# Exploring substitutions in a minibinder for ribosome-binding factor A

The target was ribosome-binding factor A from Fervidobacterium nodosum.

Target sequence: MKQEYKLKMLESEIRKVLSEALMEMKDPNIDPMKSLITISRVEVSKDKRYADVYVSVLGDEAKRKDVVNYFEQKKGYFRTYVAKNIRMYTAPELRFKEDKGIEATVRIGQLLDSIKESQKGDDNK

Starting binder: SLSEGIAILERYIAGVKASIEEAKRVLAANPGSTDPKIIEVAELLPIVQENYKSYTQHLPFLKPVRPRRRRENGGNPDDD

Folding the sequences together gives this model.
């Protein structure tokens, strides 16, 4: 209980610091896309050796893979930024992953529309 | 551009918020439903809520944050 709370606070702090790192990065290859990229959540291992960093991208699926690959190429920059901006003995190794939250958002909208259509059919009995 | 991206993000956030509100209403109106569509809405809702939260927390990082100048003169600066 208390250990889970400490991990959740660390995860939230890392997420904020990584978001700041992205916005401070100056790279023409990513600058136009920064508004479409979000660090959606961070999961830190119990031993704090690793952090799974989920990256969400508004846009087509091909861009999502490219953005995650870009973050992996830049993970040294991100890890160094974490080490400089969070008090901890050793910054975790970062593992960037694609977050599928946008796909879930699209799917739930489709389901809600479908449910409305079914209810209209019922009303017309 | 960054301003276009912010507009896209704001539109996305509003649409997701509307979907969350509708999903909650549908689930509240259909407790214990066996309809596969409603079951799937219940399964997706927490994922969608986390996505919404992450984008609303991210939006302040995107907007150009200029400290407000003190408005001691009570208005717009004179035009050049």
């Amino acid at each position: 209980m208390k250990q889970e709370y400490k991990l959740k606070m660390l995860e939230s702090e890392i997420r904020k610091v990584l978001s700041e790192a992205l916005m401070e990065m100056k790279d023409p290859n990513i600058d136009p896309m920064k508004s479409l990229i979000t660090i959606s959540r961070v999961e830190v291992s119990k031993d704090k050796r690793y952090a799974d960093v989920y990256v969400s991208v508004l846009g087509d699926e091909a861009k999502r893979k490219d953005v995650v690959n870009y973050f992996e190429q830049k993970k040294g920059y991100f890890r160094t930024y974490v080490a400089k901006n969070i008090r901890m003995y050793t910054a975790p190794e970062l593992r960037f992953k694609e977050d599928k939250g946008i796909e879930a958002t699209v799917r739930i909208g489709q389901l809600l529309d479908s449910i409305k259509e079914s209810q209209k059919g019922d009303d017309n009995k | 551009s960054l301003s276009e991206g912010i507009a896209i993000l704001e539109r996305y956030i509003a649409g997701v918020k509307a979907s969350i509100e509708e999903a909650k209403r549908v689930l509240a109106a259909n407790p214990g439903s066996t309809d596969p569509k409603i079951i799937e809405v219940a399964e997706l809702l927490p994922i969608v809520q986390e996505n919404y939260k992450s984008y609303t927390q991210h939006l302040p990082f995107l907007k150009p944050v200029r400290p407000r100048r003190r408005r001691e003169n009570g208005g717009n600066p004179d035009d050049d």

Every structure and binding effect described here was computed rather than measured.

## Step 1: Position 51

With binder Asn51 changed to His, predicted binding was preserved. On helix 2, the ring kept asparagine's contact with target Gly101 and also reached Ile102, without evident benefit. The starting binder remained the working design.

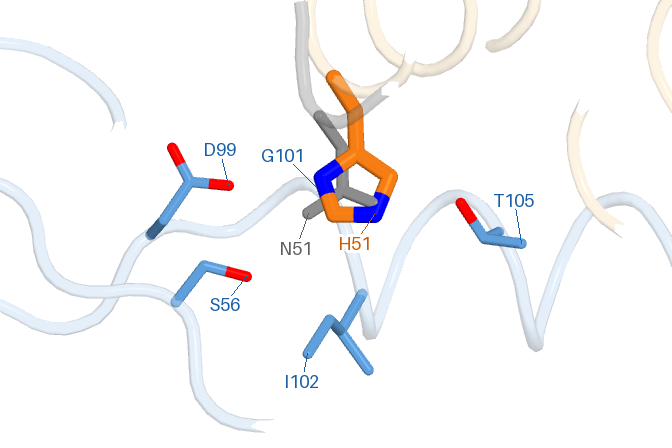
Asn51 to His near target Gly101 and Ile102, with the old side chain gray, the new one orange and target residues blue. Throughout, dashed lines are the polar contacts of just the one model drawn; the text goes by what most predictions agree on, which may be fewer bonds.

## Step 2: Positions 19, 51, 54 and 78

Ser19 to Gln, Asn51 to His, Ser54 to Val and Asp78 to Arg, set against the working design, gave a predicted tie. Gln19 on helix 1 hydrogen-bonded to the backbone of target Thr105, and His51 reached target Ile102 and Thr105. Val54 lay against target Ser40 as serine had, while loop position 78 stayed free. Binder His58 lost its hydrogen bond to the backbone of target Ile37, possibly offsetting the gains. Nothing was kept.

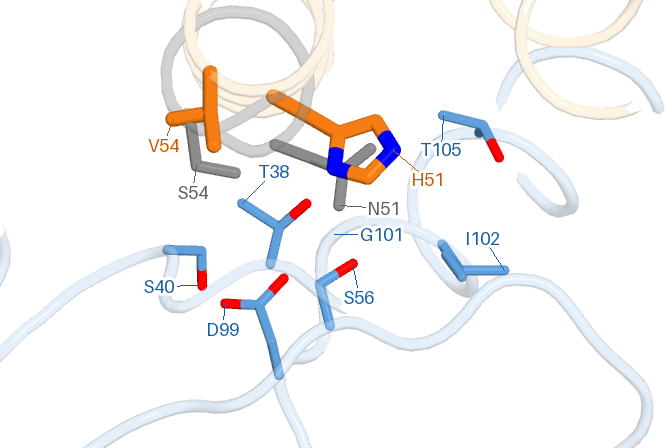
Asn51 to His and Ser54 to Val, with target Ser40, Gly101, Ile102 and Thr105.

## Step 3: Positions 44, 47 and 62

For Leu44 to Tyr, Ile47 to Val and Leu62 to Lys, computed affinity declined from the working design. Tyr44 added a contact with target Ala104, which Val47 still touched. However, Lys62 gave up leucine's packing against target Met23 and Ser35, and binder His58 traded target Ile37 and Thr38 for Arg15. A charged lysine may suit the nonpolar methionine poorly, though it was not tested alone. The set was dropped.

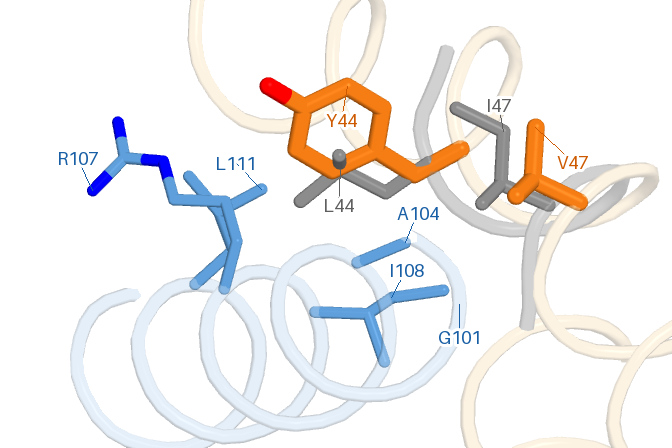
Leu44 to Tyr and Ile47 to Val beside target Ala104, Arg107 and Ile108.

## Step 4: Position 8

The Ile8 to Leu mutant retained its modelled binding. This helix 1 side chain went from resting against target Leu36 to grazing it, suggesting that a snug fit there mattered little. Ile8 stayed.

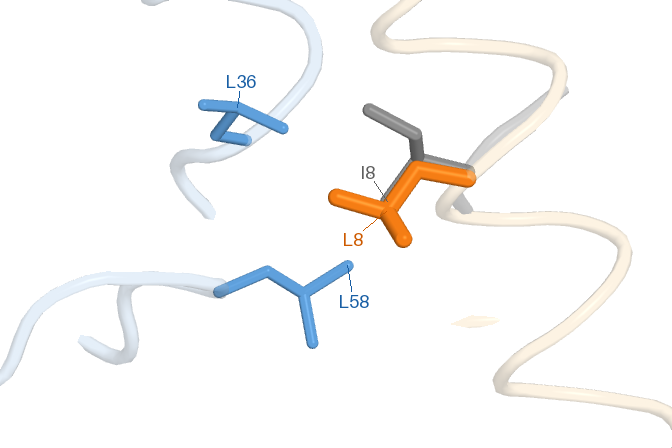
Ile8 to Leu, with target Leu36 and Leu58.

## Step 5: Position 45

Leu45 to Val came out level with the working design in predicted binding. The shorter side chain loosened its contact with target Ile108, while binder His58 gained packing against target Ile37. Binder residues 41, 44 and 48 also covered Ile108, which may explain the tolerance. Leu45 was retained.

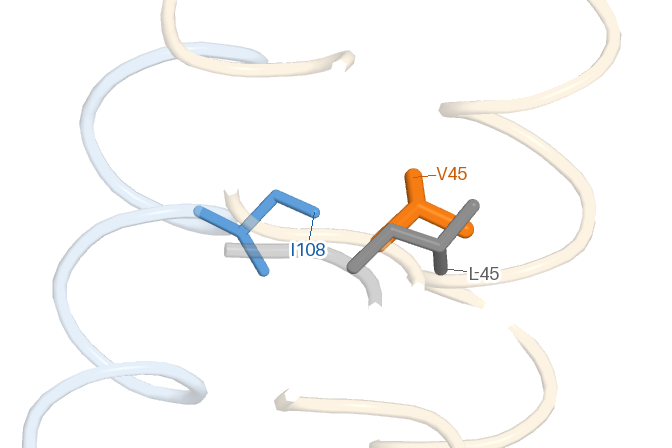
Leu45 to Val next to target Ile108.

## Step 6: Positions 22, 41, 55 and 61

For Glu22 to Tyr, Val41 to Trp, Tyr55 to Val and Phe61 to Glu, predicted affinity fell steeply. The variant could not be placed reliably on the target, so only the old contacts offered clues. Val41 had nestled among target Ile108, Leu111 and Leu112, where tryptophan may be too bulky. Phe61 had lain against target Glu20, which could repel a glutamate. All four substitutions were discarded.

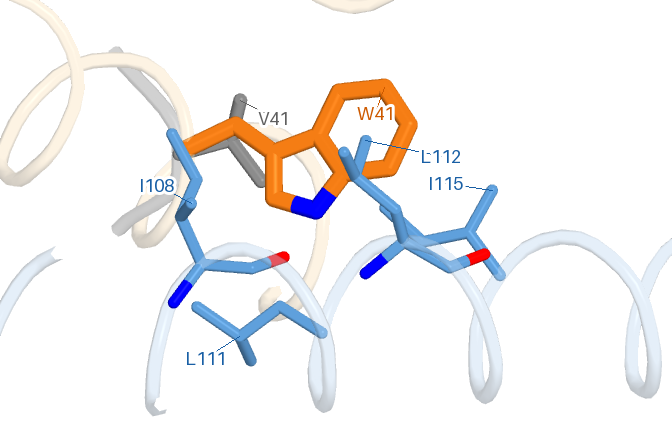
Val41 to Trp, with the variant overlaid on the earlier pose beside target Ile108, Leu111 and Leu112.

## Step 7: Position 55

Changing Tyr55 to Lys enhanced predicted binding. Both side chains extended from helix 2 to touch target Thr38 and hydrogen-bond with Ser56, but lysine leaned on target Ile102 where tyrosine had met Leu58. Its slim, flexible chain may have fitted this partly polar site better than a rigid ring, while still supplying a hydrogen-bond donor. Lys55 entered the working design.

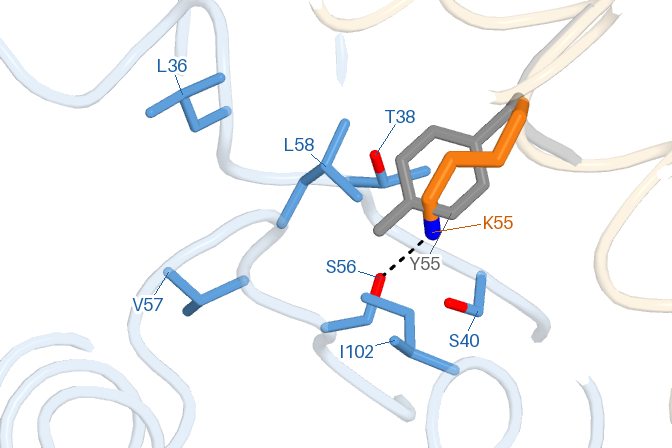
Tyr55 to Lys among target Thr38, Ser56, Leu58 and Ile102.

## Step 8: Positions 5, 40, 50 and 78

When Gly5 to Asn, Glu40 to Ile, Glu50 to Met and Asp78 to Ala were compared with the working design, the predicted advantage went to the variant. Gly5 on helix 1 had only skimmed target Ser35 and Leu36, whereas asparagine packed against both and hydrogen-bonded to the serine. Met50 reached target Arg41. Ile40 still touched target Leu111 but gave up the salt bridge to Arg107, and Ala78 made no lasting contact. The new contacts plausibly helped, though no substitution could be credited alone. All four were carried forward.

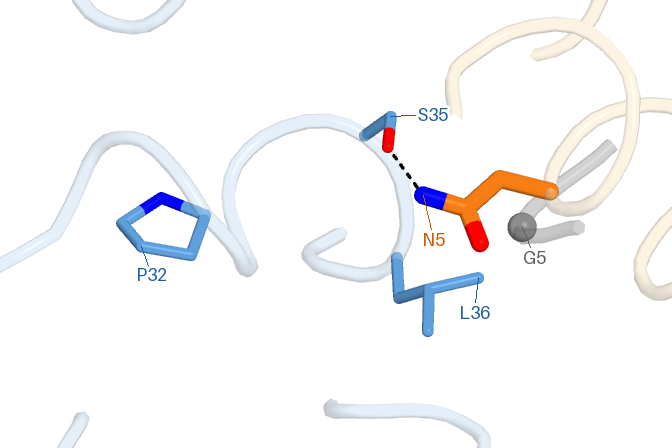
Gly5 to Asn beside target Pro32, Ser35 and Leu36.

## Step 9: Position 4

Computed affinity for Glu4 to Ala showed no departure from the working design. Neither side chain engaged the target steadily, and the loss of contact between binder Gln57 and target Arg15 had no apparent cost. Glu4 stayed.

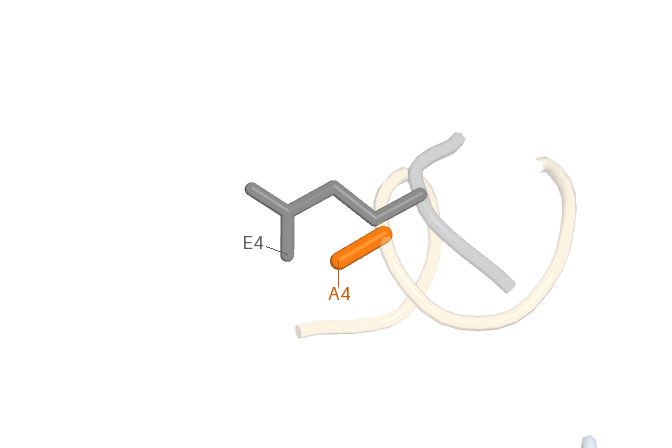
Glu4 to Ala, with no target residue near enough to draw.

## Step 10: Positions 9, 44 and 51

In the mutant with Leu9 to Tyr, Leu44 to Thr and Asn51 to Ser, predicted binding was greatly diminished. Tyr9 gained hydrogen bonds to target Thr38 and the backbone of Ser35 and Leu36. Yet Thr44 no longer reached target Arg107, and Ser51 lacked the hydrogen bonds that Asn51 by then made to target Thr105 and the Gly101 backbone. Binder Lys55 also left target Ile102. These helix 2 losses may have outweighed the new bonds, and the variant was set aside.

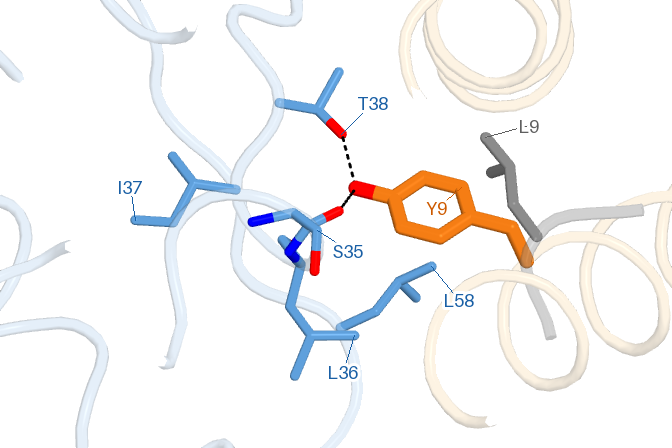
Leu9 to Tyr near target Ser35, Leu36, Thr38 and Leu58.

## Step 11: Position 40

Ile40 to Pro tied with the working design in modelled binding. Proline kept the contact with target Leu111, while binder Lys37 exchanged its own contact there for a hydrogen bond to target Ser118. Proline often disrupts helices but may have been tolerated this early in helix 2. It was not adopted.

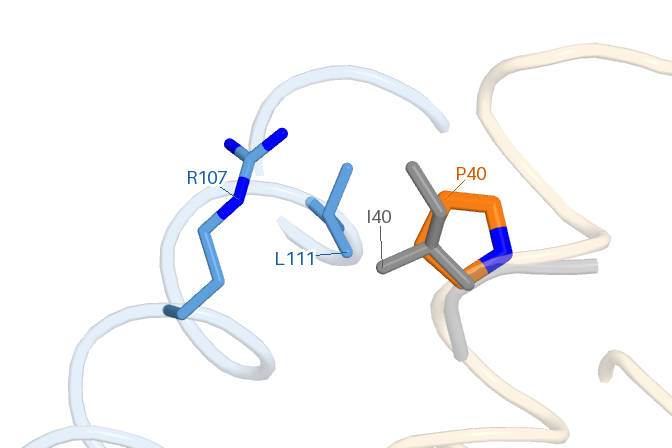
Ile40 to Pro, with target Arg107 and Leu111.

## Step 12: Position 8

For Ile8 to Arg, expected affinity was essentially unchanged. Isoleucine by then only brushed target Leu36, and arginine made similarly faint contact with target Leu36, Leu58 and Gly59. As in step 4, the position appeared peripheral, and Ile8 remained.

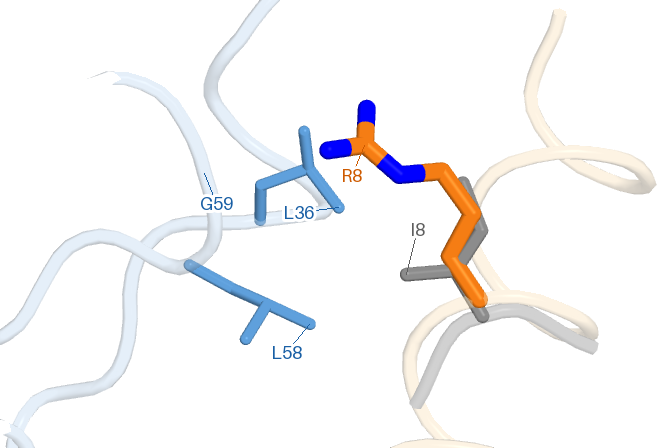
Ile8 to Arg near target Leu36, Leu58 and Gly59.

## Step 13: Positions 5, 51, 54 and 55

Combining Asn5 to Gly, Asn51 to His, Ser54 to Thr and Lys55 to Gln sharply diminished predicted binding. The binder shifted, and its positions 5, 54 and 55 lost steady contact, including the hydrogen bonds to target Ser35 and Ser56. His51 touched target Gly101 without asparagine's hydrogen bonds. Histidine had been tolerated in the starting binder, so the drop may have reflected several polar contacts failing together. The working design stood.

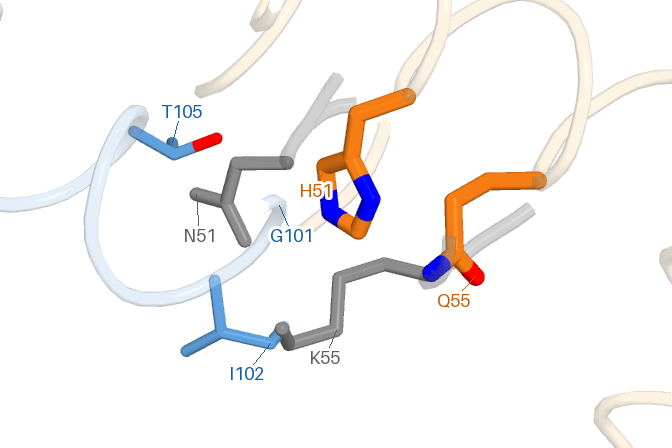
Asn51 to His and Lys55 to Gln, with the old binder overlaid on the new pose near target Gly101, Ile102 and Thr105.

## Step 14: Positions 40, 60 and 67

Ile40 to Glu, Pro60 to Ala and Pro67 to Ala gave the variant a predicted advantage over the working design. Glu40 restored the salt bridge to target Arg107 while still touching Leu111. Neither alanine engaged the target, but replacing the prolines may have steadied helix 2, where binder Phe61 gained contact with target Met23. The effects could not be separated, and all three substitutions were kept.

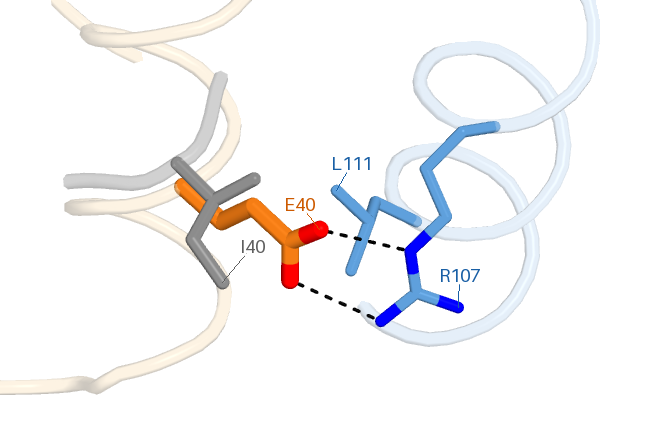
Ile40 to Glu beside target Arg107 and Leu111.

## Step 15: Positions 4, 24 and 76

With Glu4 to Ala, Lys24 to Gln and Asn76 to Pro, computed affinity stayed close to that of the working design. These helix 1 and loop positions had no stable target contact before or after, consistent with the tie. None was adopted.

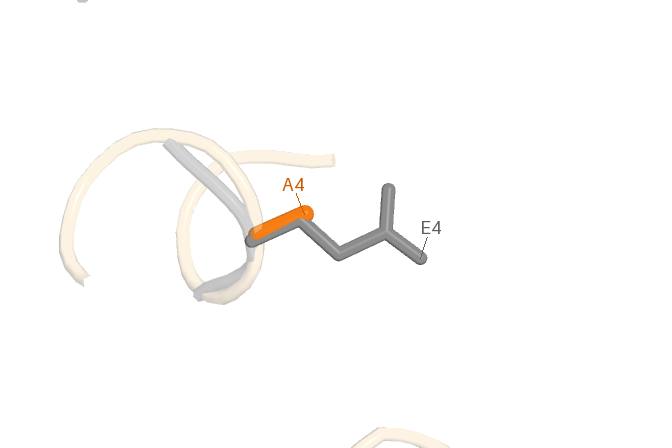
Glu4 to Ala, with no target residue within drawing range.

## Step 16: Positions 16, 37, 40 and 45

The mutant carrying Val16 to Leu, Lys37 to Ile, Glu40 to Pro and Leu45 to Ala had far weaker predicted binding. No dependable arrangement on the target emerged, leaving the cause uncertain. Isoleucine could not reproduce lysine's side-chain hydrogen bond to target Ser114, nor proline the salt bridge to target Arg107. Leu16 may also have crowded target Thr105. The set was rejected.

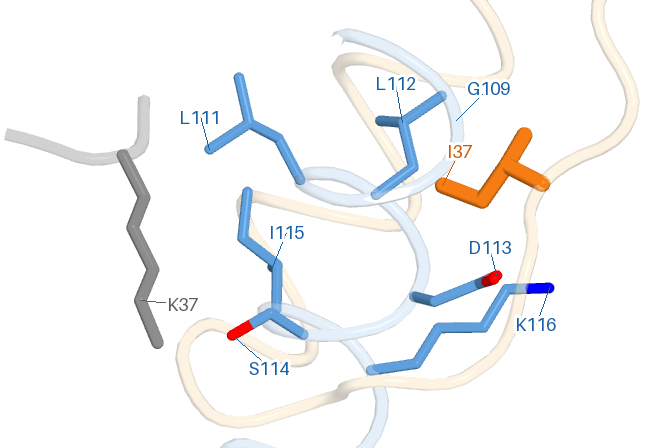
Lys37 to Ile, with the variant overlaid on the earlier pose near target Leu111, Ser114 and Ile115.

## The resulting design

The best design came from step 14 and was predicted to bind far better than the starting binder. It carried Gly5 to Asn, Glu50 to Met, Tyr55 to Lys, Pro60 to Ala, Pro67 to Ala and Asp78 to Ala.

Final sequence: SLSENIAILERYIAGVKASIEEAKRVLAANPGSTDPKIIEVAELLPIVQMNYKSKTQHLAFLKPVRARRRRENGGNPADD

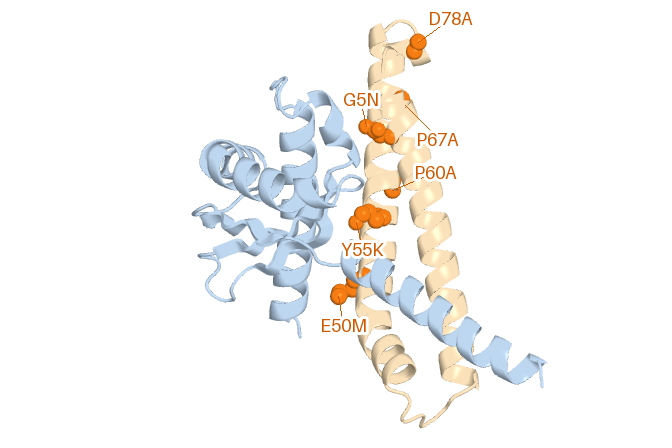
The whole final complex, with the target pale blue, the binder pale orange and side chains that differ from the start as orange spheres.

## What the predictions favored

The predictions favored a nonpolar binder face along the target helix bearing Ala104, Ile108, Leu111 and Leu112. Binder Val41, Leu44, Ile47 and Val48 supplied it, supported by Val16, Ala23 and Val26. Farther along helix 2, hydrophobic Phe61 and Leu62 covered target Met23 and Ser35.

Around this packing, the favored binder offered matched polar partners: Asn5 for target Ser35, Lys37 for target Ser114, Glu40 for target Arg107, Asn51 for target Gly101 and Thr105, and His58 for the target backbone at Ser35 and Ile37. Lys55, a long, flexible donor reaching target Ser56, was the only substitution to improve predicted binding on its own.

The models disfavored combinations that put bulk at binder position 41, placed charge at 61 or 62, or removed several polar partners, although individual blame remained unresolved. Alanine at 60 and 67 accompanied a gain, whereas single substitutions at 4, 8 and 45 changed little. Extra contacts alone did not ensure better predicted binding, especially when established ones were lost.